The target is the archaeal DNA-directed RNA polymerase subunit Rpo5.

Target sequence: MFTKTKSQLEKPKMSIKKHNLVPKHTLLTDKQKEKLLADLHVTIKELPKIRLSDSAIQPLEAKSNDIIKISRESRSAGNSVYYRIVIE

Starting nanobody (the binder), numbered sequentially along the chain: QVQLQESGGGLVQAGGSLRLSCAASGSTSGIDIMGWYRQAPGKQRELLASIYRDGGPYYADSVKDRFTISRDNAKNTVYLQINSLKPEDTAVYYCNSRKRLSVASFDEYWGQGTQVTVSS

This is the structural model for those sequences.
């Protein structure tokens, strides 16, 4: 797989460690969750999923039914942001 | 790709007002949502207001009676009128735009921010 991941590869001298190839994962607050679902016109059940065991979100100490914002910086396109719901 | 340029920040006395502007340029067709956020030192960036291309505005509860967002689609510009300013409103104010990509994703763009400083 690919988490090549960074474990594979955090290179201290390169900018890669905060590089746009490594997506940033953040936890939404309850207010942010409400706004997102309204903006997308979806229910929680309709969101793509991410497991609690996923290494990218373990530092966030997320719980089941939290929503994770996943953003990837692009040099030319700004950020692509994706949302997933946490499941066991 | 979209570039956002904020303007209108500055130093203002408590009780005063400012009007922030954010002009979007580049590939602006398809921008669905524009909004304003702020970030004070040591705090997380917070959403203040957003507005859809064809819809009405959204306001965070903390600002809804003092801030007004509006949009000029012909100029691809969004404005934030900030009234009755308090020292607690001191922050960098950021413009944001989003293009919907899918049921659960956006392309998101940020400006560089404009400082608002409210003195007592």
């Amino acid at each position: 797989m690919f988490t090549k991941t960074k474990s594979q590869l955090e290179k201290p001298k390169m900018s890669i460690k905060k590089h746009n190839l490594v997506p940033k994962h953040t936890l939404l607050t309850d207010k942010q969750k409400e706004k997102l679902l309204a903006d997308l016109h979806v229910t929680i059940k309709e969101l793509p999923k991410i497991r609690l065991s996923d290494s990218a979100i373990q530092p966030l100490e997320a719980k089941s039914n939290d929503i994770i914002k996943i953003s990837r910086e692009s040099r030319s396109a700004g950020n692509s942001v994706y949302y997933r719901i946490v499941i066991e | 790709q979209v570039q956002l340029q904020e303007s209108g920040g500055g130093l203002v006395q408590a009780g005063g007002s400012l009007r922030l502007s954010c002009a979007a340029s580049g590939s602006t067709s398809g921008i669905d949502i524009m909004g304003w956020y702020r970030q004070a030192p040591g705090k997380q960036r917070e959403l203040l207001a957003s507005i859809y291309r064809d819809g009405g505005p959204y306001y965070a509860d903390s600002v809804k009676d003092r801030f007004t967002i509006s949009r000029d689609n012909a100029k691809n510009t969004v404005y934030l009128q900030i009234n009755s300013l308090k020292p607690e409103d001191t922050a960098v104010y950021y413009c944001n735009s989003r293009k919907r990509l899918s049921v659960a994703s956006f392309d998101e763009y940020w400006g560089q921010g404009t400082q608002v400083t409210v003195s007592s």

All structures and outcomes here are computed predictions, not measurements, and real binding may differ.

## Design 1

The first design swaps binder Tyr52 to Lys in CDR2, and Val103 to Ile and Asp107 to Glu in CDR3. On the target, Tyr52 hydrogen-bonds to Asp39, Val103 grazes Leu40 and Val42, and Asp107 hydrogen-bonds to Ser80.

The predicted effect is positive, and this becomes the current lead. Lys52 hydrogen-bonds to target His41, Ile103 rests against Val42, and Glu107 makes only faint contact. Binder Arg98 trades its salt bridge with target Asp39 for a hydrogen bond to Tyr83, near Lys69. Fuller hydrophobic packing may help, but no swap is isolated.

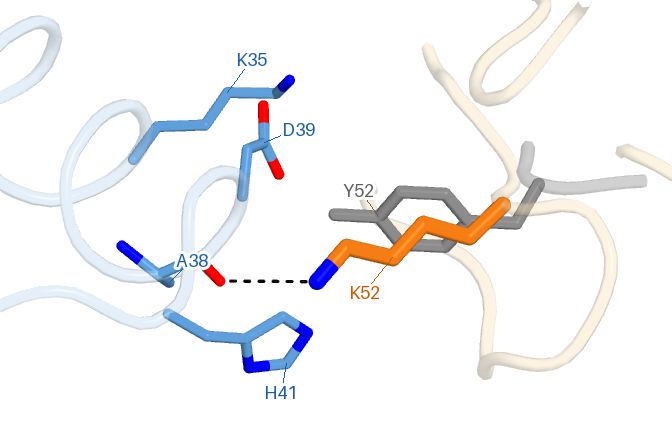
Tyr52 to Lys near target Asp39 and His41, with the old side chain gray, the new one orange and target residues blue. Each close-up shows one of several predicted models, with close polar atoms joined by dashes; only those that persist from model to model count as bonds in the text.

## Design 2

Binder Ile33, a CDR1 residue lying against target Asp39, is swapped to Arg.

This ranks lower than the current lead and is dropped. Arg33 forms a salt bridge with Asp39 but brings its positive charge close to target Lys35, which loses its contacts with binder Leu47 and Ser50. That disturbance probably outweighs the new charge pairing.

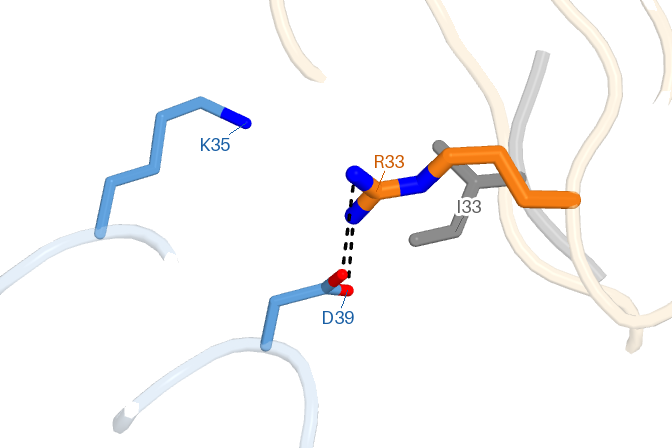
Ile33 to Arg beside target Lys35 and Asp39.

## Design 3

The swaps, all in CDR3, are Phe106 to Met, Glu107 to Ser and Glu108 to His. Phe106 sits against target Leu40 and Tyr83, and Glu107 skims the Ala77 to Asn79 loop. The backbones of Phe106 and Glu108 hydrogen-bond to those of target Val81 and Asn79, respectively.

By the model, this design is far less likely to bind, and the current lead stays. It has no reliable docked position, so its contacts cannot be read. Possibly the original side chains help hold CDR3 along the target strand.

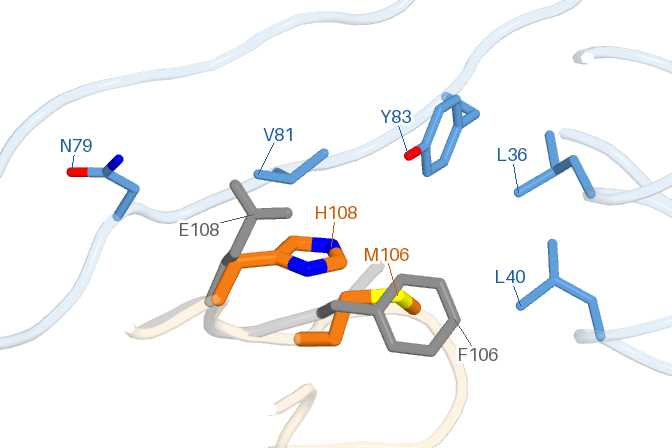
Phe106 to Met and Glu108 to His, overlaid on the earlier design's pose, near target Leu40, Asn79, Val81 and Tyr83.

## Design 4

Binder Asp32 is swapped to Asn, Arg98 to Met and Ser105 to Asp. Asp32 has no stable partner, Arg98 hydrogen-bonds to target Tyr83 close to Lys69, and Ser105 leans on target Tyr82.

The combination is expected to enhance affinity and becomes the current lead. Met98 covers target Val81, while Asp105 keeps the Tyr82 contact and adds a salt bridge with Arg84. Asn32 remains unpartnered. Binder Ile103 also reaches target Pro48, and Ala104 settles against Tyr83. Relieving repulsion from Lys69 and pairing with Arg84 could both contribute.

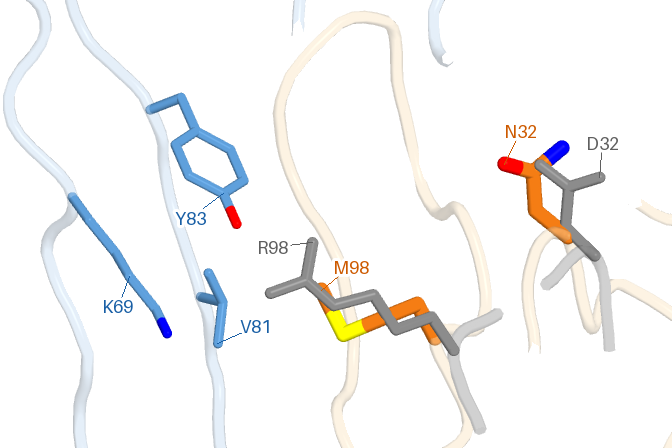
Arg98 to Met and Asp32 to Asn, shown with target Lys69, Val81 and Tyr83.

## Design 5

This design swaps Tyr58 to Phe in CDR2, and Asp105 to Leu and Tyr109 to His in CDR3. On the target, Tyr58 lies against Lys35, Asp105 contacts Tyr82 and Arg84, and Tyr109 covers Gly78.

The predicted effect is negative, so none is kept. Phe58 and His109 retain their partners. Leu105 still touches target Tyr82 but cannot form the Arg84 salt bridge, a plausible cause of the decline. Binder Ile103 also slips off target Pro48.

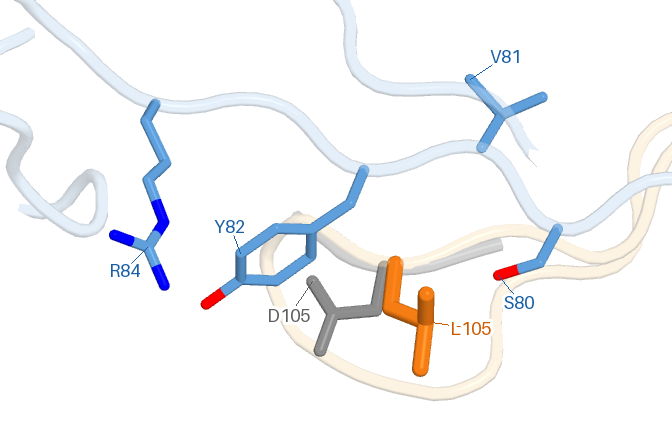
Asp105 to Leu beside target Tyr82 and Arg84.

## Design 6

Binder Lys52, which in the current lead rests against target Asp39, is swapped to Arg.

The design ranks higher and takes over as the current lead. Arg52 keeps that contact and adds a salt bridge with Asp39. Its longer reach and broad guanidinium group probably meet the carboxylate more readily than lysine does.

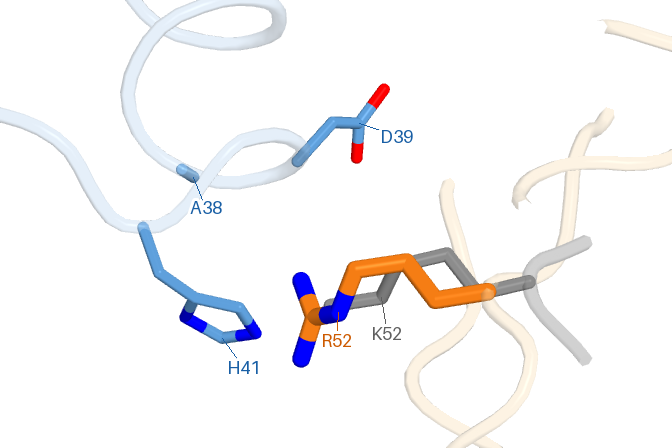
Lys52 to Arg near target Ala38, Asp39 and His41.

## Design 7

In CDR3, Ala104 is swapped to Ile. The alanine nestles against target Pro48 and Tyr83 and shares a backbone hydrogen bond with Tyr83.

This is expected to reduce affinity sharply and is discarded. Ile104 touches Pro48 but loses Tyr83, hydrogen bond included. Binder Arg100 no longer packs against target Leu40, and Ile103 leaves Val42 and Pro48. The site appears too tight for a larger side chain, which would push the loop away.

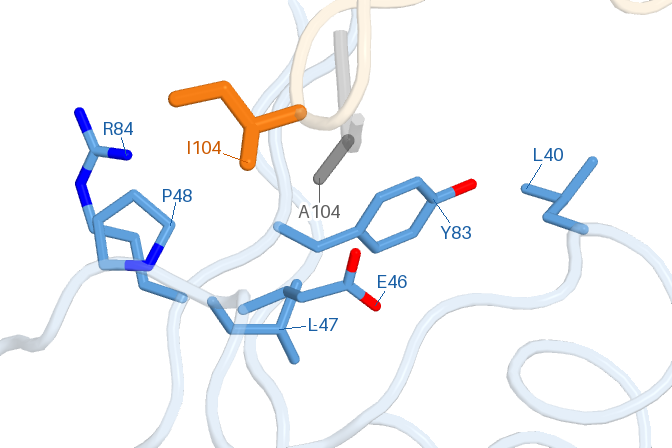
Ala104 to Ile among target Leu40, Pro48 and Tyr83.

## Design 8

Binder Arg52 is swapped to Glu, Tyr58 to Arg and Phe106 to Leu. On the target, Arg52 pairs with Asp39, Tyr58 touches Lys35, and Phe106 sits against Leu40 and Tyr83.

The design ranks far lower, leaving the current lead in place. Glu52 hydrogen-bonds to target His41 but puts a negative charge beside Asp39, which now pairs with Arg58. Leu106 keeps the same partners, though binder Met98 and Ile103 lose packing. Repulsion at position 52 is a likely contributor, and the smaller leucine may be another.

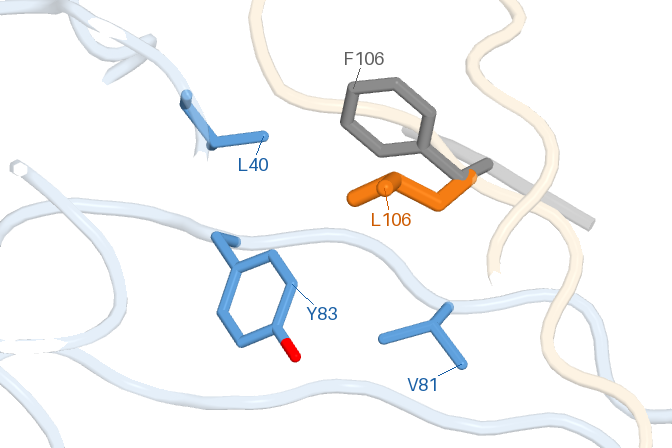
Phe106 to Leu with target Leu40, Val81 and Tyr83.

## Design 9

The swaps are Ile33 to Arg, Tyr58 to Phe and Asp105 to Glu. The old residues touch target Asp39, Lys35, and Tyr82 with Arg84, respectively.

The predicted effect is strongly negative, and the current lead is unchanged. Arg33 again pairs with Asp39 while crowding the charge of Lys35, which loses binder Ser50 and makes no lasting contact with Phe58. Glu105 misses Arg84 despite keeping its negative charge, suggesting that this salt bridge depends on side-chain length too.

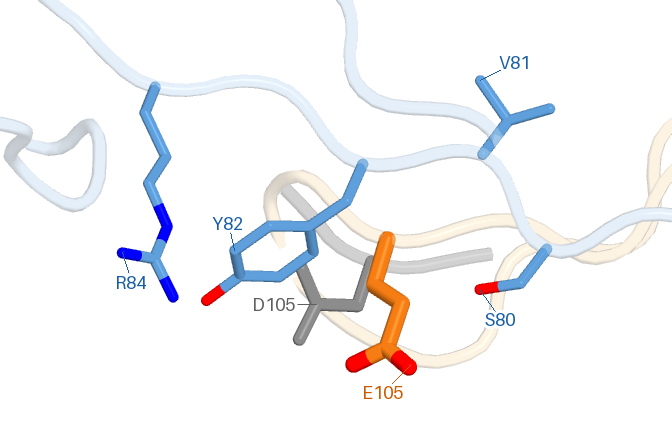
Asp105 to Glu beside target Tyr82 and Arg84.

## Design 10

Binder Asp54 is swapped to Glu, Met98 to Leu and Asp105 to Tyr. Asp54, in CDR2, hydrogen-bonds to target His41, Met98 covers Val81, and Asp105 pairs with Arg84.

The model rates this far less likely to bind, so it is set aside. Glu54 and Leu98 find no stable partners, and Tyr105 lies on target Ser80 and Tyr82 with no salt bridge. Even the conservative swaps seem to have the wrong reach or shape, though their separate costs are unknown.

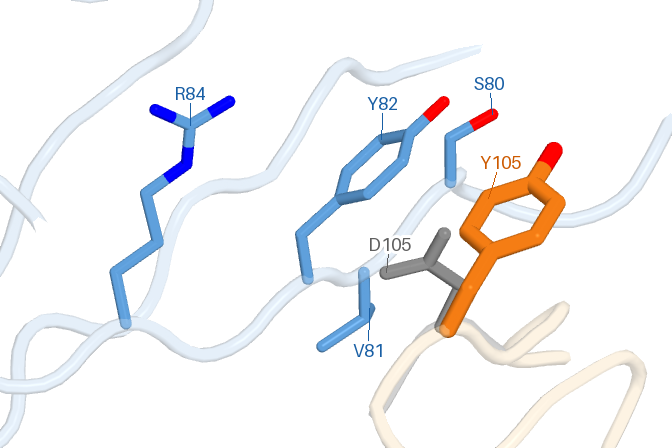
Asp105 to Tyr with target Ser80, Tyr82 and Arg84.

## Design 11

Here Ser50 is swapped to Asp, Arg52 to Lys and Ala104 to Val. On the target, Ser50 hydrogen-bonds to Lys35, Arg52 pairs with Asp39, and Ala104 fits against Pro48 and Tyr83.

Affinity is expected to be much reduced, and the swaps are dropped. Asp50 gains a salt bridge with Lys35 but sits near the like charge of Asp39, while Lys52 keeps the Asp39 pairing. Val104 loses Tyr83, and binder Asp105 parts from target Arg84. As with isoleucine, bulk at 104 probably displaces the loop.

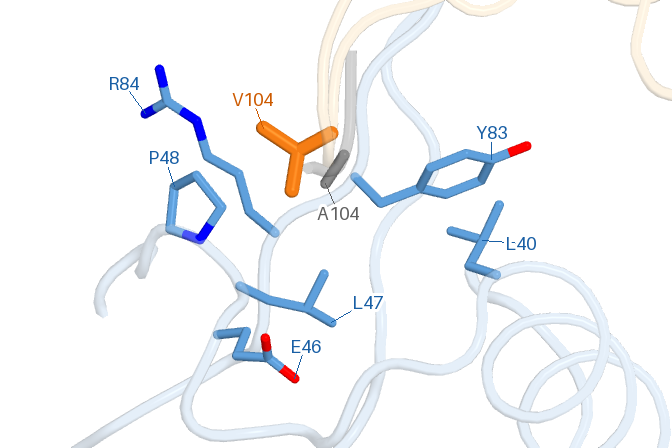
Ala104 to Val among target Leu40, Pro48 and Tyr83.

## Design 12

Binder Asn32 is swapped to Arg, Asp54 to Tyr and Ala104 to Leu. Asn32 only brushes target Asp39, Asp54 hydrogen-bonds to His41, and Ala104 contacts Pro48 and Tyr83.

This ranks far below the current lead and is not kept. Arg32 stays peripheral, and Tyr54 loses His41. Leu104 gives up Tyr83, while binder Arg100 and Ile103 lose packing. Leucine has no beta branch, so size itself looks like the difficulty at 104.

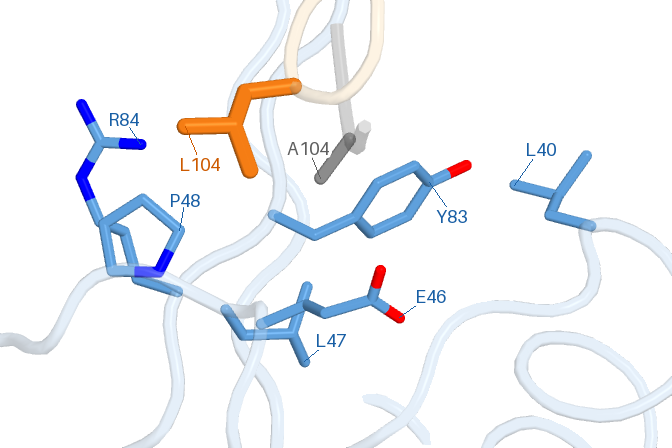
Ala104 to Leu among target Leu40, Pro48 and Tyr83.

## Design 13

This design swaps Ile33 to Lys, Asp105 to Met and Tyr109 to Asp. Ile33 touches target Asp39, Asp105 pairs with Arg84, and Tyr109 covers Gly78.

The current lead stays, as the predicted effect is strongly negative. Lys33, like arginine, pairs with Asp39 but comes close to Lys35. Met105 forfeits the Arg84 salt bridge, and Asp109 scarcely reaches Gly78. The salt bridge from binder Asp61 to target Lys31 also disappears. These losses probably add up.

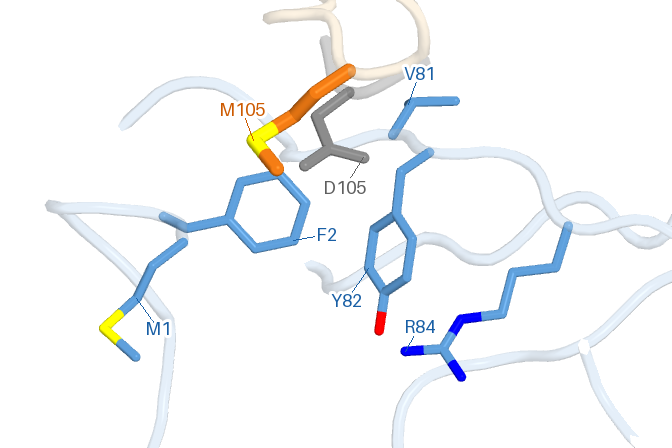
Asp105 to Met near target Tyr82 and Arg84.

## Design 14

Binder Tyr58, which lies against target Lys35, is swapped to Phe on its own.

The design ranks about level with the current lead, which is retained. Phe58 makes the same contact, so the hydroxyl seems dispensable. This suggests that the other swaps drive the declines in designs 5 and 9.

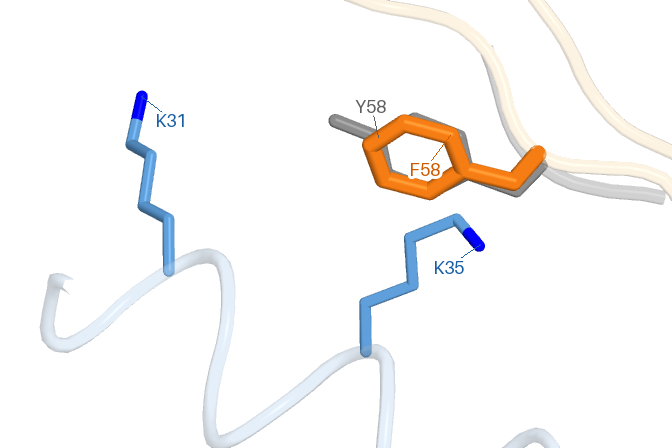
Tyr58 to Phe with target Lys31 and Lys35.

## Design 15

The swaps are Ile33 to Asn, Asp54 to Thr and Phe106 to Tyr. On the target, Ile33 touches Asp39, Asp54 hydrogen-bonds to His41, and Phe106 sits against Leu40 and Tyr83.

Binding is much less likely by the model, and nothing is carried forward. Asn33 hydrogen-bonds to Asp39, Thr54 loses His41, and Tyr106 keeps its partners. Binder Arg100 loses both its packing and its hydrogen bond with target Leu40. The added hydroxyl may disturb this hydrophobic patch, but the contacts do not single out a cause.

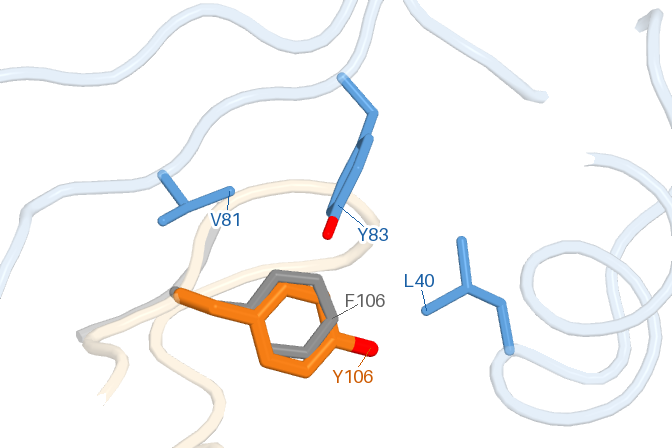
Phe106 to Tyr with target Leu40, Val81 and Tyr83.

## Design 16

Binder Ser50, the CDR2 residue that hydrogen-bonds to target Lys35, is swapped to Tyr.

The swap is expected to reduce affinity and is left out. Tyr50 lies across Lys35 and Asp39 and hydrogen-bonds to Asp39. However, binder Ile33, Leu47 and Asp61 all lose their contacts with that target helix, so the large ring probably props the surfaces apart.

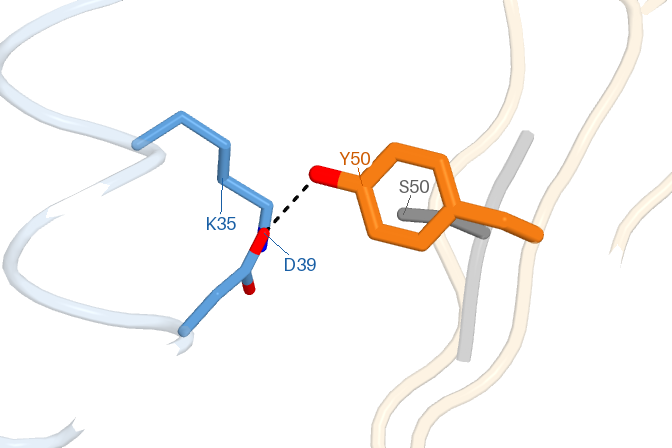
Ser50 to Tyr beside target Lys35 and Asp39.

## Design 17

In CDR3, Ile103 is swapped to Val, Glu108 to Asp and Tyr109 to Ser. Ile103 contacts target Val42, Glu46 and Pro48, Glu108 runs along Asn79 and Val81, and Tyr109 covers Gly78.

The design ranks much lower and does not replace the current lead. Asp108 keeps the backbone hydrogen bond to Asn79, but Val103 and Ser109 only graze the target. The shorter side chains likely leave too little surface buried.

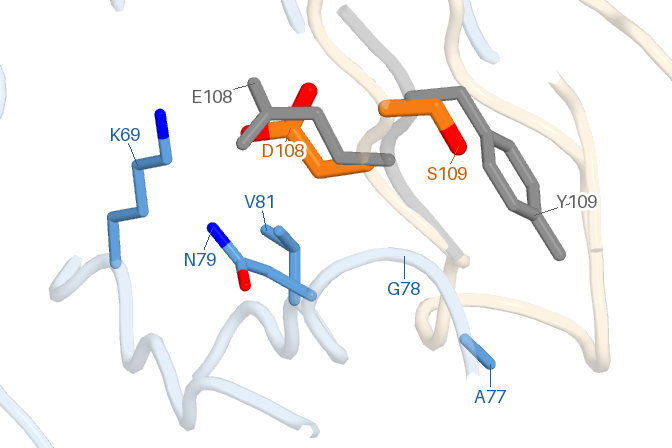
Glu108 to Asp and Tyr109 to Ser near target Gly78, Asn79 and Val81.

## Final design

The best overall is design 6, which ranks far higher than the start and has a confidently predicted interface. It carries Asp32 to Asn, Tyr52 to Arg, Arg98 to Met, Val103 to Ile, Ser105 to Asp and Asp107 to Glu.

Final sequence: QVQLQESGGGLVQAGGSLRLSCAASGSTSGINIMGWYRQAPGKQRELLASIRRDGGPYYADSVKDRFTISRDNAKNTVYLQINSLKPEDTAVYYCNSMKRLSIADFEEYWGQGTQVTVSS

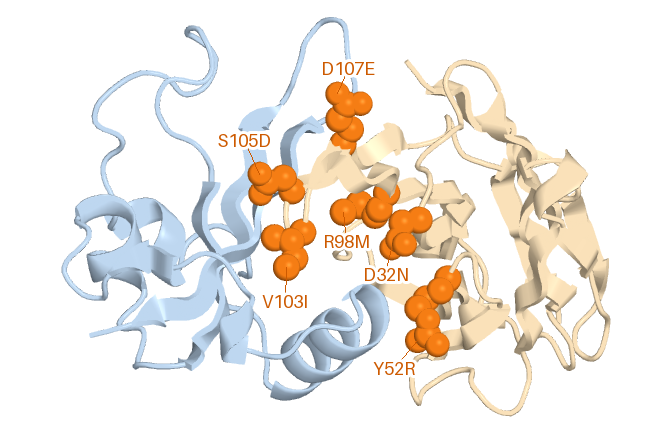
The whole final complex, with the target pale blue, the binder pale orange and side chains that differ from the start as orange spheres.

## What the target wants

The predictions favor a CDR3 laid along the target strand, with backbone hydrogen bonds from binder 104, 106 and 108 to target Tyr83, Val81 and Asn79. Position 104 should stay as small as alanine. Around it, the preferred set is hydrophobic Met98, Ile103 and Phe106, with Arg100 on target Leu40, Tyr109 on Gly78 and the short, acidic Asp105 facing Arg84. Support for these comes mostly from combined swaps.

At the target helix, the model prefers Arg52 for Asp39, a small neutral Ser50 and an aromatic ring at 58 for Lys35, and Asp61 for Lys31. Nonpolar Ile33 is favored beside Asp39, as is Asp54 for nearby His41.

The predictions argue against bulk at binder 50 or 104, positive charge at 33, and negative charge at 50 or 52. Target Lys35 and Asp39 lie so close together that a charge attracting one can repel the other.